Tuning a minibinder against a bacterial succinylglutamate desuccinylase/aspartoacylase domain

The surface this binder covers is mostly loop: a long stretch with exposed hydrophobic side chains and backbone groups, bordered by lysines and a largely acidic patch. It belongs to a bacterial succinylglutamate desuccinylase/aspartoacylase catalytic domain-containing protein. All structures and binding outcomes here are predicted, not measured.

Target sequence: MRKNLLQKNSDFHFFESGQKPKLLIHTGTHGDEYEVINIVTECLKNYESRLPAFIFVPQVSPSAVAAKSRFNHRSTDINRIFYENSDDLEVQWNLQVLKKGPFDLFVSFHEDPESTDYYLYDSGRSKIESELIKTHNQKIKKQSIGLLNGLDDPSDPALGYAFIEGYKKFVHKEGGSDNGMIIVWAINHHRVNNCLIPEIPGKLELKKKEFIIDTFFSDVIIRYFN

Starting 84-residue minibinder: RPYQYPFYRGGSGASATSSDIEENEELFEMLLRIFKGNLSPEEREKLKEEFREKYEERIREAKERGFDNVQDFDFDDFDLLEDQ

Modelled complex:
Amino acid sequence: MRKNLLQKNSDFHFFESGQKPKLLIHTGTHGDEYEVINIVTECLKNYESRLPAFIFVPQVSPSAVAAKSRFNHRSTDINRIFYENSDDLEVQWNLQVLKKGPFDLFVSFHEDPESTDYYLYDSGRSKIESELIKTHNQKIKKQSIGLLNGLDDPSDPALGYAFIEGYKKFVHKEGGSDNGMIIVWAINHHRVNNCLIPEIPGKLELKKKEFIIDTFFSDVIIRYFN
Amino acid sequence: RPYQYPFYRGGSGASATSSDIEENEELFEMLLRIFKGNLSPEEREKLKEEFREKYEERIREAKERGFDNVQDFDFDDFDLLEDQ
């Protein structure tokens, strides 16, 4: 995969493989979720010949990653300020990459440092084929990795998002409003139809984190495009 | 880390209470019984209706307290689990 600098002397870069990219991959939206960056990078190198054309942004917020902080250089969560008219340079750099779409699939890898259980948001305008997720989940359970049965925020008086066997789908309607989240902007502005957000449990051994991500590539991403 | 939806869309000064946590736990336990419980189809549909009634009351109360980041609940959002 080829490295590209959107702006000279900036910390922002992305990788490209092939032409007319169909797949967008994010890591490093939050800088305290930095362990997945190297794991995803190695998976992309290992699977490159079996993947469609893609773009990979390893550090959505380079300043947050450099600080190992959820918050970027302006003490804000980039995933709360993601609007077309934002004056944040990191938002504007990511908007330029998103405009290289549309993409068929957008995968945003996150971590949950307080969890031992794996879970996955499925956001989009349409359903993804459930067999992809079922196969992935079965392999995860065979490795003695828990799938979340619970709430992402148990204190939310509107219940939050409920996960059964590590899965929750959210279907976006046409004409929705931007809310500062990257995935909502990407869906509302027709950059993707489907976004998957794996949440890697931070309390797992490194080998188990690697297994989750490797099987996500082999059983979900690769099969989505075949 | 999940802070992605609830508090951002609300943007208000409204606060969760320990009662909110307890009520959410009750609702979630019902949800687990619906999808993972050993229920007859009639028992499952009855429990879905009970859940829907409790959830709608919960959301109405939350809106009166100033929480406006509320979602319609759709049991089909968990359809990959129906074959367990």
């Amino acid at each position: 995969m080829r490295k590209n600098l959107l702006q000279k002397n900036s910390d922002f870069h992305f990788f490209e493989s092939g032409q007319k990219p169909k797949l967008l991959i994010h890591t490093g939206t939050h800088g305290d979720e930095y362990e997945v960056i190297n794991i995803v990078t190695e998976c992309l190198k290992n699977y490159e010949s079996r993947l469609p054309a893609f773009i990979f942004v390893p550090q959505v917020s380079p300043s947050a990653v450099a600080a190992k902080s959820r918050f970027n250089h302006r003490s804000t969560d980039i995933n709360r300020i993601f609007y077309e008219n934002s004056d944040d340079l990191e938002v504007q750099w990511n908007l330029q990459v998103l405009k290289k779409g549309p993409f068929d699939l957008f995968v945003s890898f996150h971590e949950d440092p307080e969890s031992t259980d794996y879970y996955l948001y499925d956001s989009g305008r349409s359903k993804i084929e459930s067999e992809l997720i079922k196969t992935h989940n079965q392999k995860i359970k065979k490795q003695s990795i828990g799938l979340l049965n619970g709430l992402d925020d148990p204190s939310d008086p509107a219940l939050g998002y409920a996960f059964i066997e590590g899965y929750k789908k959210f279907v976006h309607k046409e004409g929705g409003s931007d809310n500062g989240m990257i995935i909502v902007w990407a869906i509302n502005h027709h950059r993707v139809n489907n976004c998957l957000i794996p949440e890697i449990p931070g309390k797992l051994e490194l080998k188990k984190k690697e297994f989750i991500i490797d099987t996500f590539f082999s059983d979900v991403i690769i099969r989505y495009f075949n | 880390r999940p802070y992605q939806y609830p508090f951002y869309r609300g943007g208000s000064g409204a606060s969760a209470t320990s009662s909110d946590i307890e009520e959410n736990e009750e609702l979630f336990e019902m949800l687990l019984r619906i999808f993972k419980g050993n229920l007859s189809p009639e028992e499952r549909e009855k429990l879905k209706e009970e859940f829907r009634e409790k959830y709608e009351e919960r959301i109405r109360e939350a809106k009166e307290r100033g929480f406006d980041n509320v979602q319609d609940f759709d049991f089909d959002d968990f359809d990959l689990l129906e074959d367990q």

The binder's N-terminal Arg1 sits among target Glu33, Glu111 and Glu199. Its first two helices cover the target loop from Asn149 to Glu165, and its third lies by target Tyr167 and Lys168. Each variant is made from, and compared with, the best design so far, called the working design.

Once P2A, I21V and F78Y are made, the predicted interaction with the target is strengthened. In the binder's N-terminal loop, Pro2 rests on target Asp152, whereas Ala2 meets target His110 and hydrogen-bonds through its backbone to Asn79, Arg80 and Glu199. Removing proline frees an amide and loosens the chain, which may allow this fit. In helix 3, Tyr78 keeps phenylalanine's packing and adds a bond to the backbone of target Ala162, while Val21 in helix 1 stays on target Ser155. All three swaps carry forward, their separate contributions unknown.

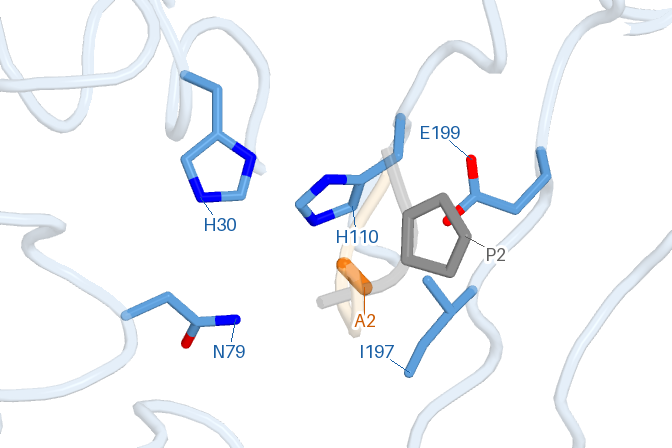
P2A near target Asn79, His110 and Glu199, with the old side chain gray, the new one orange and target residues blue. Dashes in these pictures mark polar contacts in a single prediction; a bond that most other predictions lack is treated as absent in the text.

With Q4S and F7Y, the variant is predicted to bind tighter than the working design. Binder Gln4 lies against target Arg70 and bonds to Arg80; the shorter Ser4 instead bonds to the backbone of target Asp152. Binder position 7 has no lasting contact either way, so serine is the likelier contributor. Both swaps are kept.

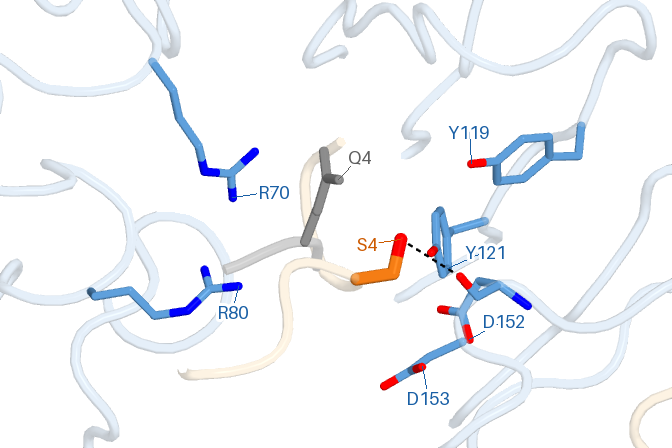
Q4S among target Arg70, Arg80 and Asp152.

Carrying F67M and L80G, the binder is expected to bind the target less readily. Its loop residue Met67 still covers target Pro157. In helix 3, however, Leu80 packs against target Ser130, Ile133, Lys134 and Tyr167, and glycine only grazes Ser130 and Lys134. Lost packing and a floppier helix are plausible causes, and both swaps are dropped.

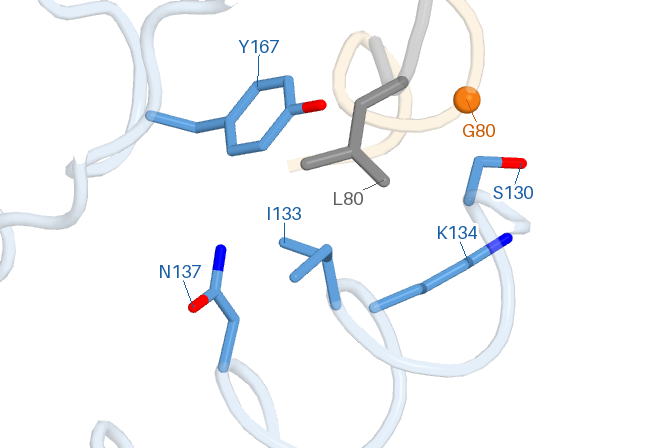
L80G beside target Ser130, Ile133, Lys134 and Tyr167.

Prediction places the R1H and Q71F variant far below the working design. Binder His1 keeps the backbone bonds of Arg1, but trades its salt bridge with target Asp112 for hydrogen bonds and leaves Pro113. Mostly neutral histidine may suit this acidic patch poorly. Binder Phe71, in a loop, gives up glutamine's bond to target Tyr161 and moves onto Phe170. Either swap could be responsible, and neither stays.

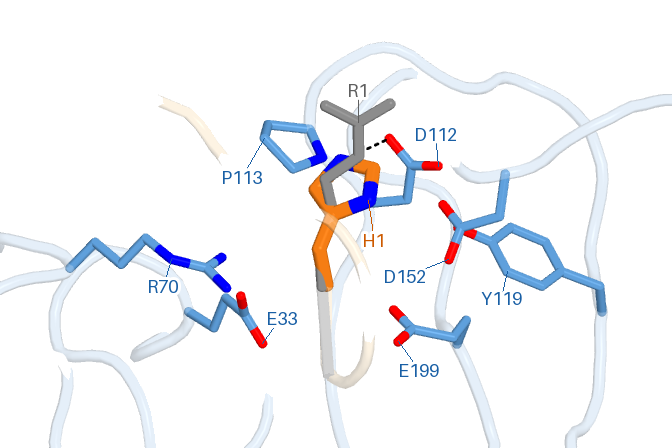
R1H among target Glu33, Asp112, Asp152 and Glu199.

Following R58V and D77N, computed affinity decreases. Arg58 in binder helix 2 bonds to the backbone of target Asp156 and Pro157, which valine's side chain cannot do. Asn77 in helix 3 gains a backbone bond to target Lys169 but lacks aspartate's salt bridge with Lys168. Both losses may matter, and the pair is discarded.

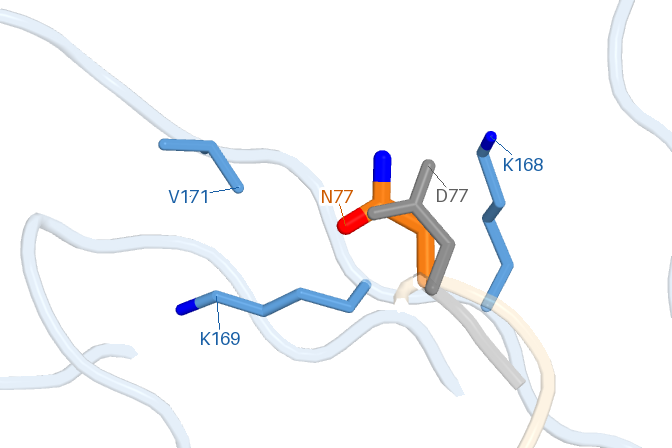
D77N beside target Lys168 and Lys169.

Once L32Y and L80Y are made, the modelled interaction is strengthened. Tyr32 in binder helix 1 rests on target Asn149 as leucine does. Binder Tyr80 gives up leucine's contacts with target Ser130, Ile133 and Lys134, but stays on Tyr167 and bonds to the backbone of Ile164 and Tyr167. A ring tipped with a hydroxyl seems to suit this spot, though it is not tested alone. Both swaps join the working design.

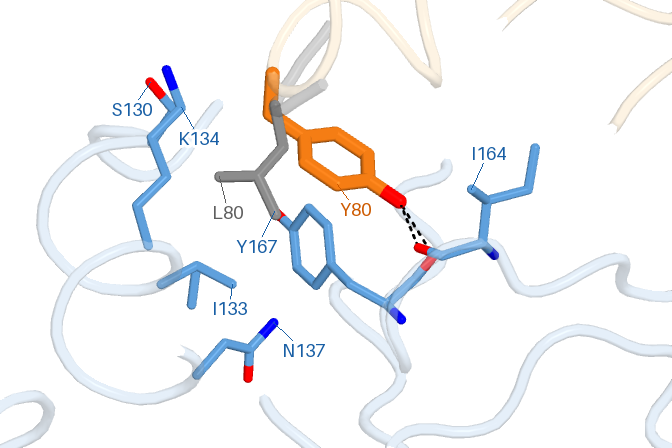
L80Y near target Lys134, Ile164 and Tyr167.

With Y8R and Q71P, the variant and the working design are predicted to bind about the same. Binder loop position 8 holds no stable contact with either side chain. Binder Pro71 replaces a hydrogen bond to target Tyr161 with packing, suggesting that the bond is dispensable. The working design stands.

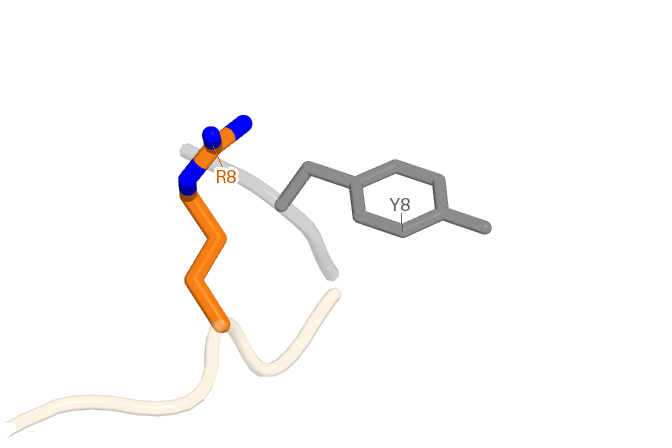
Y8R, with no target residue close enough to be drawn.

Carrying A16N, V21A and A62K, the binder is expected to bind less readily. Its loop residue Asn16 adds a bond to the backbone of target Ser155, and Lys62 in helix 2 stays on target Pro157. But binder Ala21 scarcely reaches target Pro154 and Ser155, which valine covers, and binder Asn24 and Tyr55 lose bonds to the same loop. A looser fit there may explain the result; the swaps are dropped.

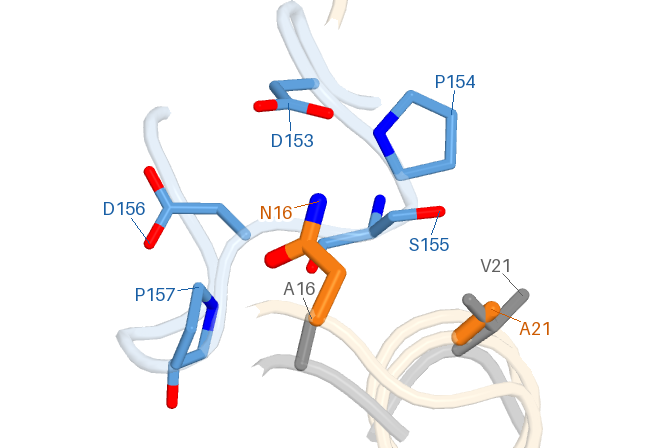
A16N and V21A along target Pro154, Ser155 and Asp156.

Prediction places Q71P with D72E about level with the working design. Binder Pro71 only brushes target Tyr161, and its lengthened neighbour Glu72 just reaches target Lys173. This part of the binder loop appears peripheral, and neither swap is adopted.

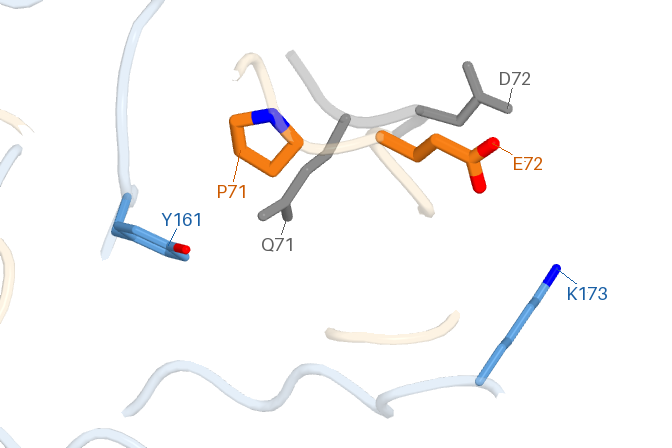
Q71P and D72E near target Tyr161 and Lys173.

Following R9P, F35Y and D72E, computed affinity is roughly maintained. Tyr35 in binder helix 1 covers target Ile164 as phenylalanine does, so the hydroxyl seems to add little. Binder loop positions 9 and 72 have no persistent contact before or after. Nothing carries forward.

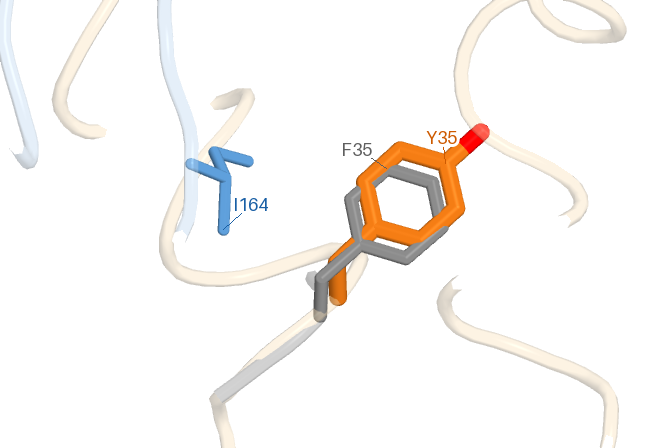
F35Y beside target Ile164.

Once A2P and A14S are made, the predicted interaction is essentially preserved. Binder Pro2 keeps a backbone bond to target Arg80 but loses those to Asn79 and Glu199, while loop position 14 stays off the target. The contacts do not explain this tolerance, which cautions against crediting Ala2 alone for the earlier gain. The working design keeps both alanines.

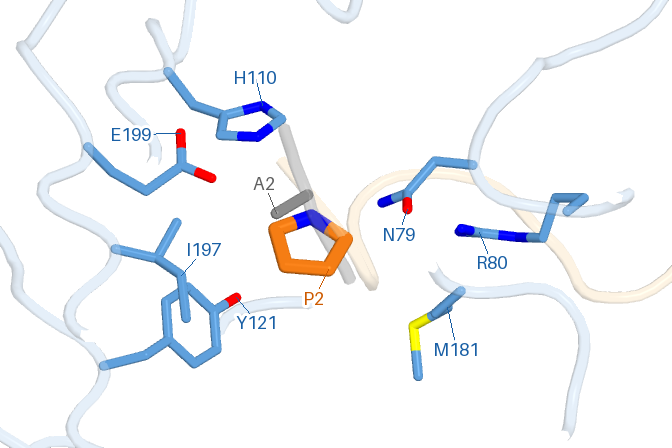
A2P among target Asn79, Arg80, His110 and Glu199.

With Y8R and E25Y, the variant is predicted to bind much like the working design. Binder Arg8 skims target Arg80 and Asp153. Tyr25 in helix 1 settles on target Leu151 and Pro154, where glutamate has no regular contact. The added packing brings no evident benefit, and neither swap is kept.

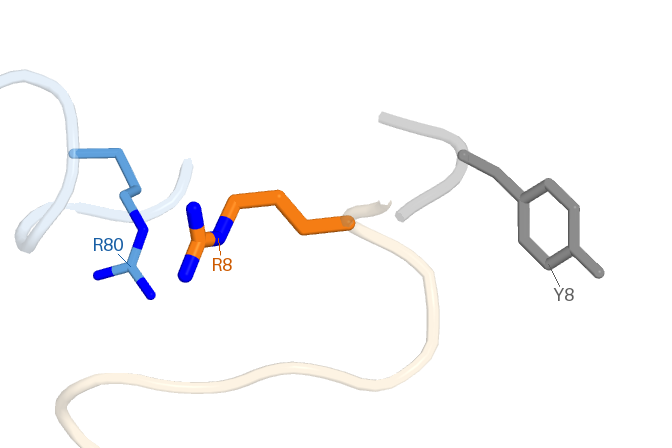
Y8R near target Arg80.

Carrying E61S, Q71P and D83E, the binder is expected to bind about as before. Its position 61, in helix 2, is off the interface either way. Binder Pro71 loses the bond to target Tyr161, and Glu83 in the tail loses the salt bridge to target Lys134. These links may be minor, or offset by a new bridge from binder Asp79 to target Lys169. The swaps are set aside.

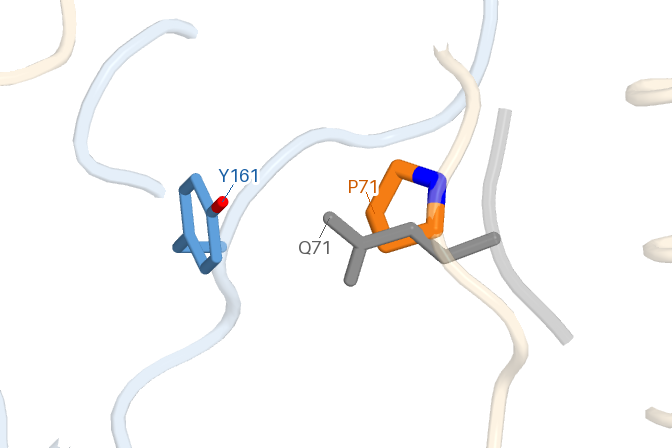
Q71P near target Tyr161.

Prediction places A16P with E25Y roughly level with the working design. Binder Pro16 sits on target Ser155 as alanine does, and binder Tyr25 again covers target Leu151 and Pro154. An extra contact need not improve a design, and neither swap is retained.

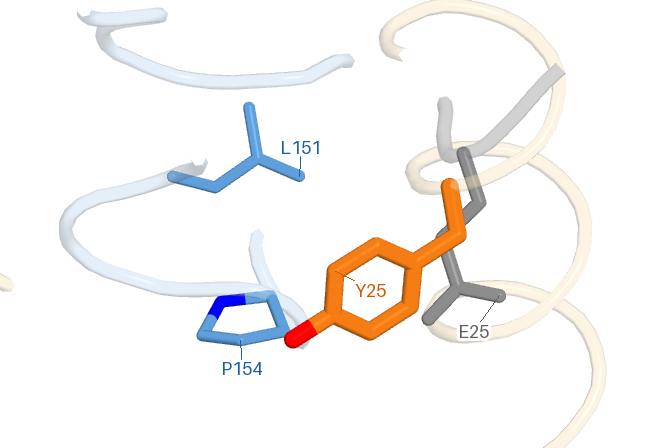
E25Y beside target Leu151 and Pro154.

Following F35D, R65L and D77I, computed affinity decreases sharply. The binder cannot be placed reliably, so only the old contacts offer clues. F35D puts a charge where a ring covers hydrophobic target Ile164, and D77I removes the charge paired with target Lys168. Arg65 in binder helix 2 only grazes target Pro157, making it a less obvious cause. All three are rejected.

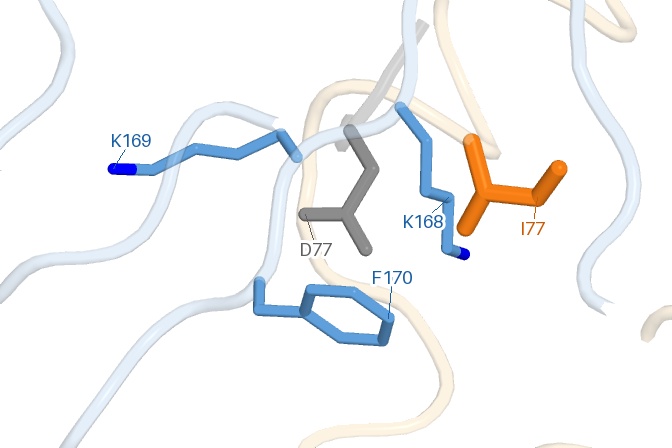
D77I with target Lys168, Lys169 and Phe170.

Once Y8R and D72E are made, the modelled interaction remains about that of the working design. Neither binder loop position engages the target consistently, before or after, which probably explains the indifference. Neither swap is taken up.

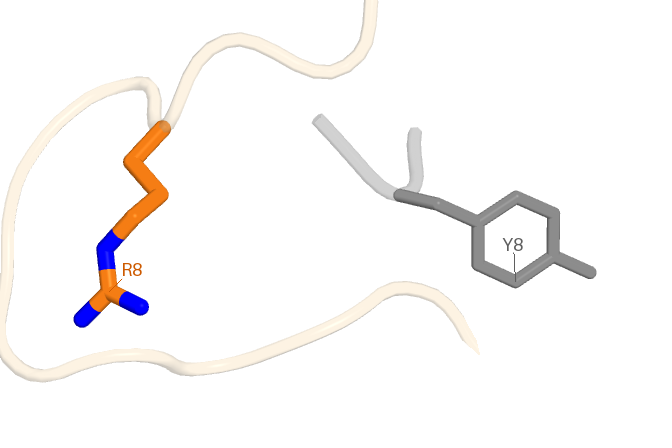
Y8R, with no target residue within drawing distance.

With R58V and E82L, the variant is predicted to bind more weakly. Binder Val58 again forfeits the bonds to the backbone of target Asp156 and Pro157, while position 82 in helix 3 stays out of contact. Both variants containing R58V fare worse, which points to arginine's long, hydrogen-bonding side chain without isolating it. The pair is dropped.

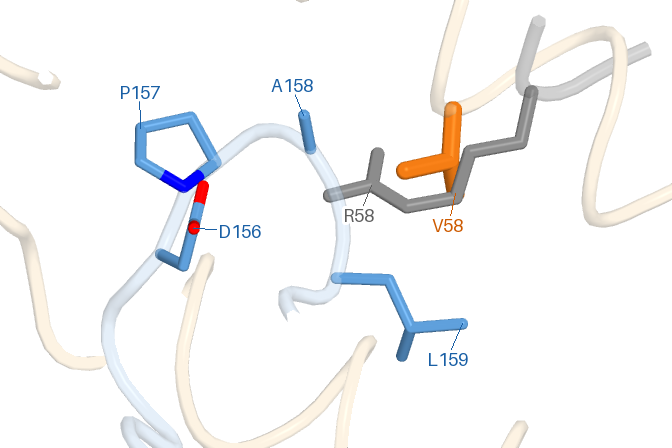
R58V beside target Asp156, Pro157 and Ala158.

Carrying F35Y, Q71P and D83E, the binder is expected to bind much as before. Its Tyr35 keeps a ring on target Ile164, its Pro71 skims target Gly160 and Tyr161, and its Glu83 exchanges the salt bridge with target Lys134 for a hydrogen bond to Ser130. The swaps appear tolerated but are not kept.

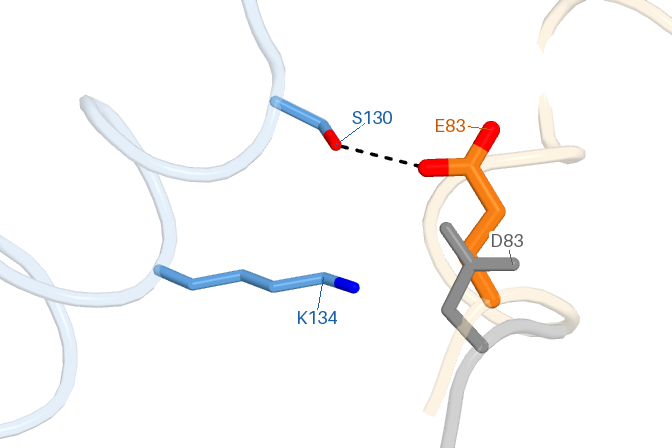
D83E near target Ser130 and Lys134.

The best design overall combines P2A, Q4S, F7Y, I21V, L32Y, F78Y and L80Y. It is predicted to bind far better than the starting design, with a confidently modelled interface.

Final sequence: RAYSYPYYRGGSGASATSSDVEENEELFEMLYRIFKGNLSPEEREKLKEEFREKYEERIREAKERGFDNVQDFDFDDYDYLEDQ

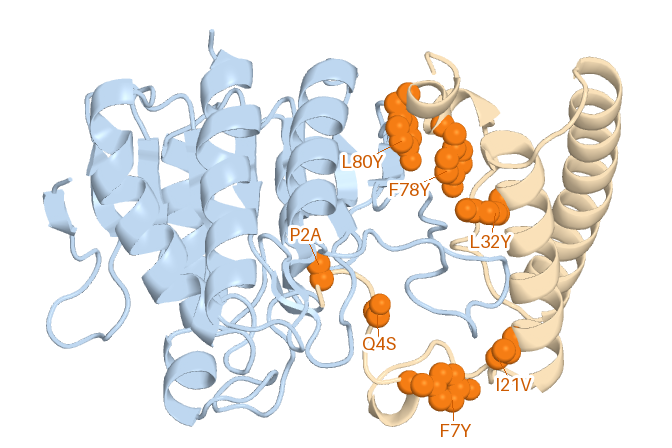
The final complex, with the target pale blue, the binder pale orange and side chains that differ from the start as orange spheres.

The predictions favor a binder that combines packing with hydrogen bonds to the target's exposed backbone. On the binder, that means serine at 4 for target Asp152, arginine at 58 for target Asp156 and Pro157, and tyrosines at 78 and 80 for target Ala162, Ile164 and Tyr167. Binder Asn24 and Phe28 also lie extensively on the long target loop, though neither is varied. Valine at binder position 21 suits target Pro154 and Ser155, and an aromatic ring at 35 suits target Ile164. Complementary charges flank this region, with binder Arg1 at target Asp112 and binder Asp77 at target Lys168.

Because the swaps come in groups, these preferences are inferences. Binder positions 8, 25, 72 and 83 appear permissive, and 71 accepts proline. The predictions disfavor variants that shrink 21 to alanine or 80 to glycine, replace Arg1 or Arg58, neutralize Asp77, or put an acid against target Ile164.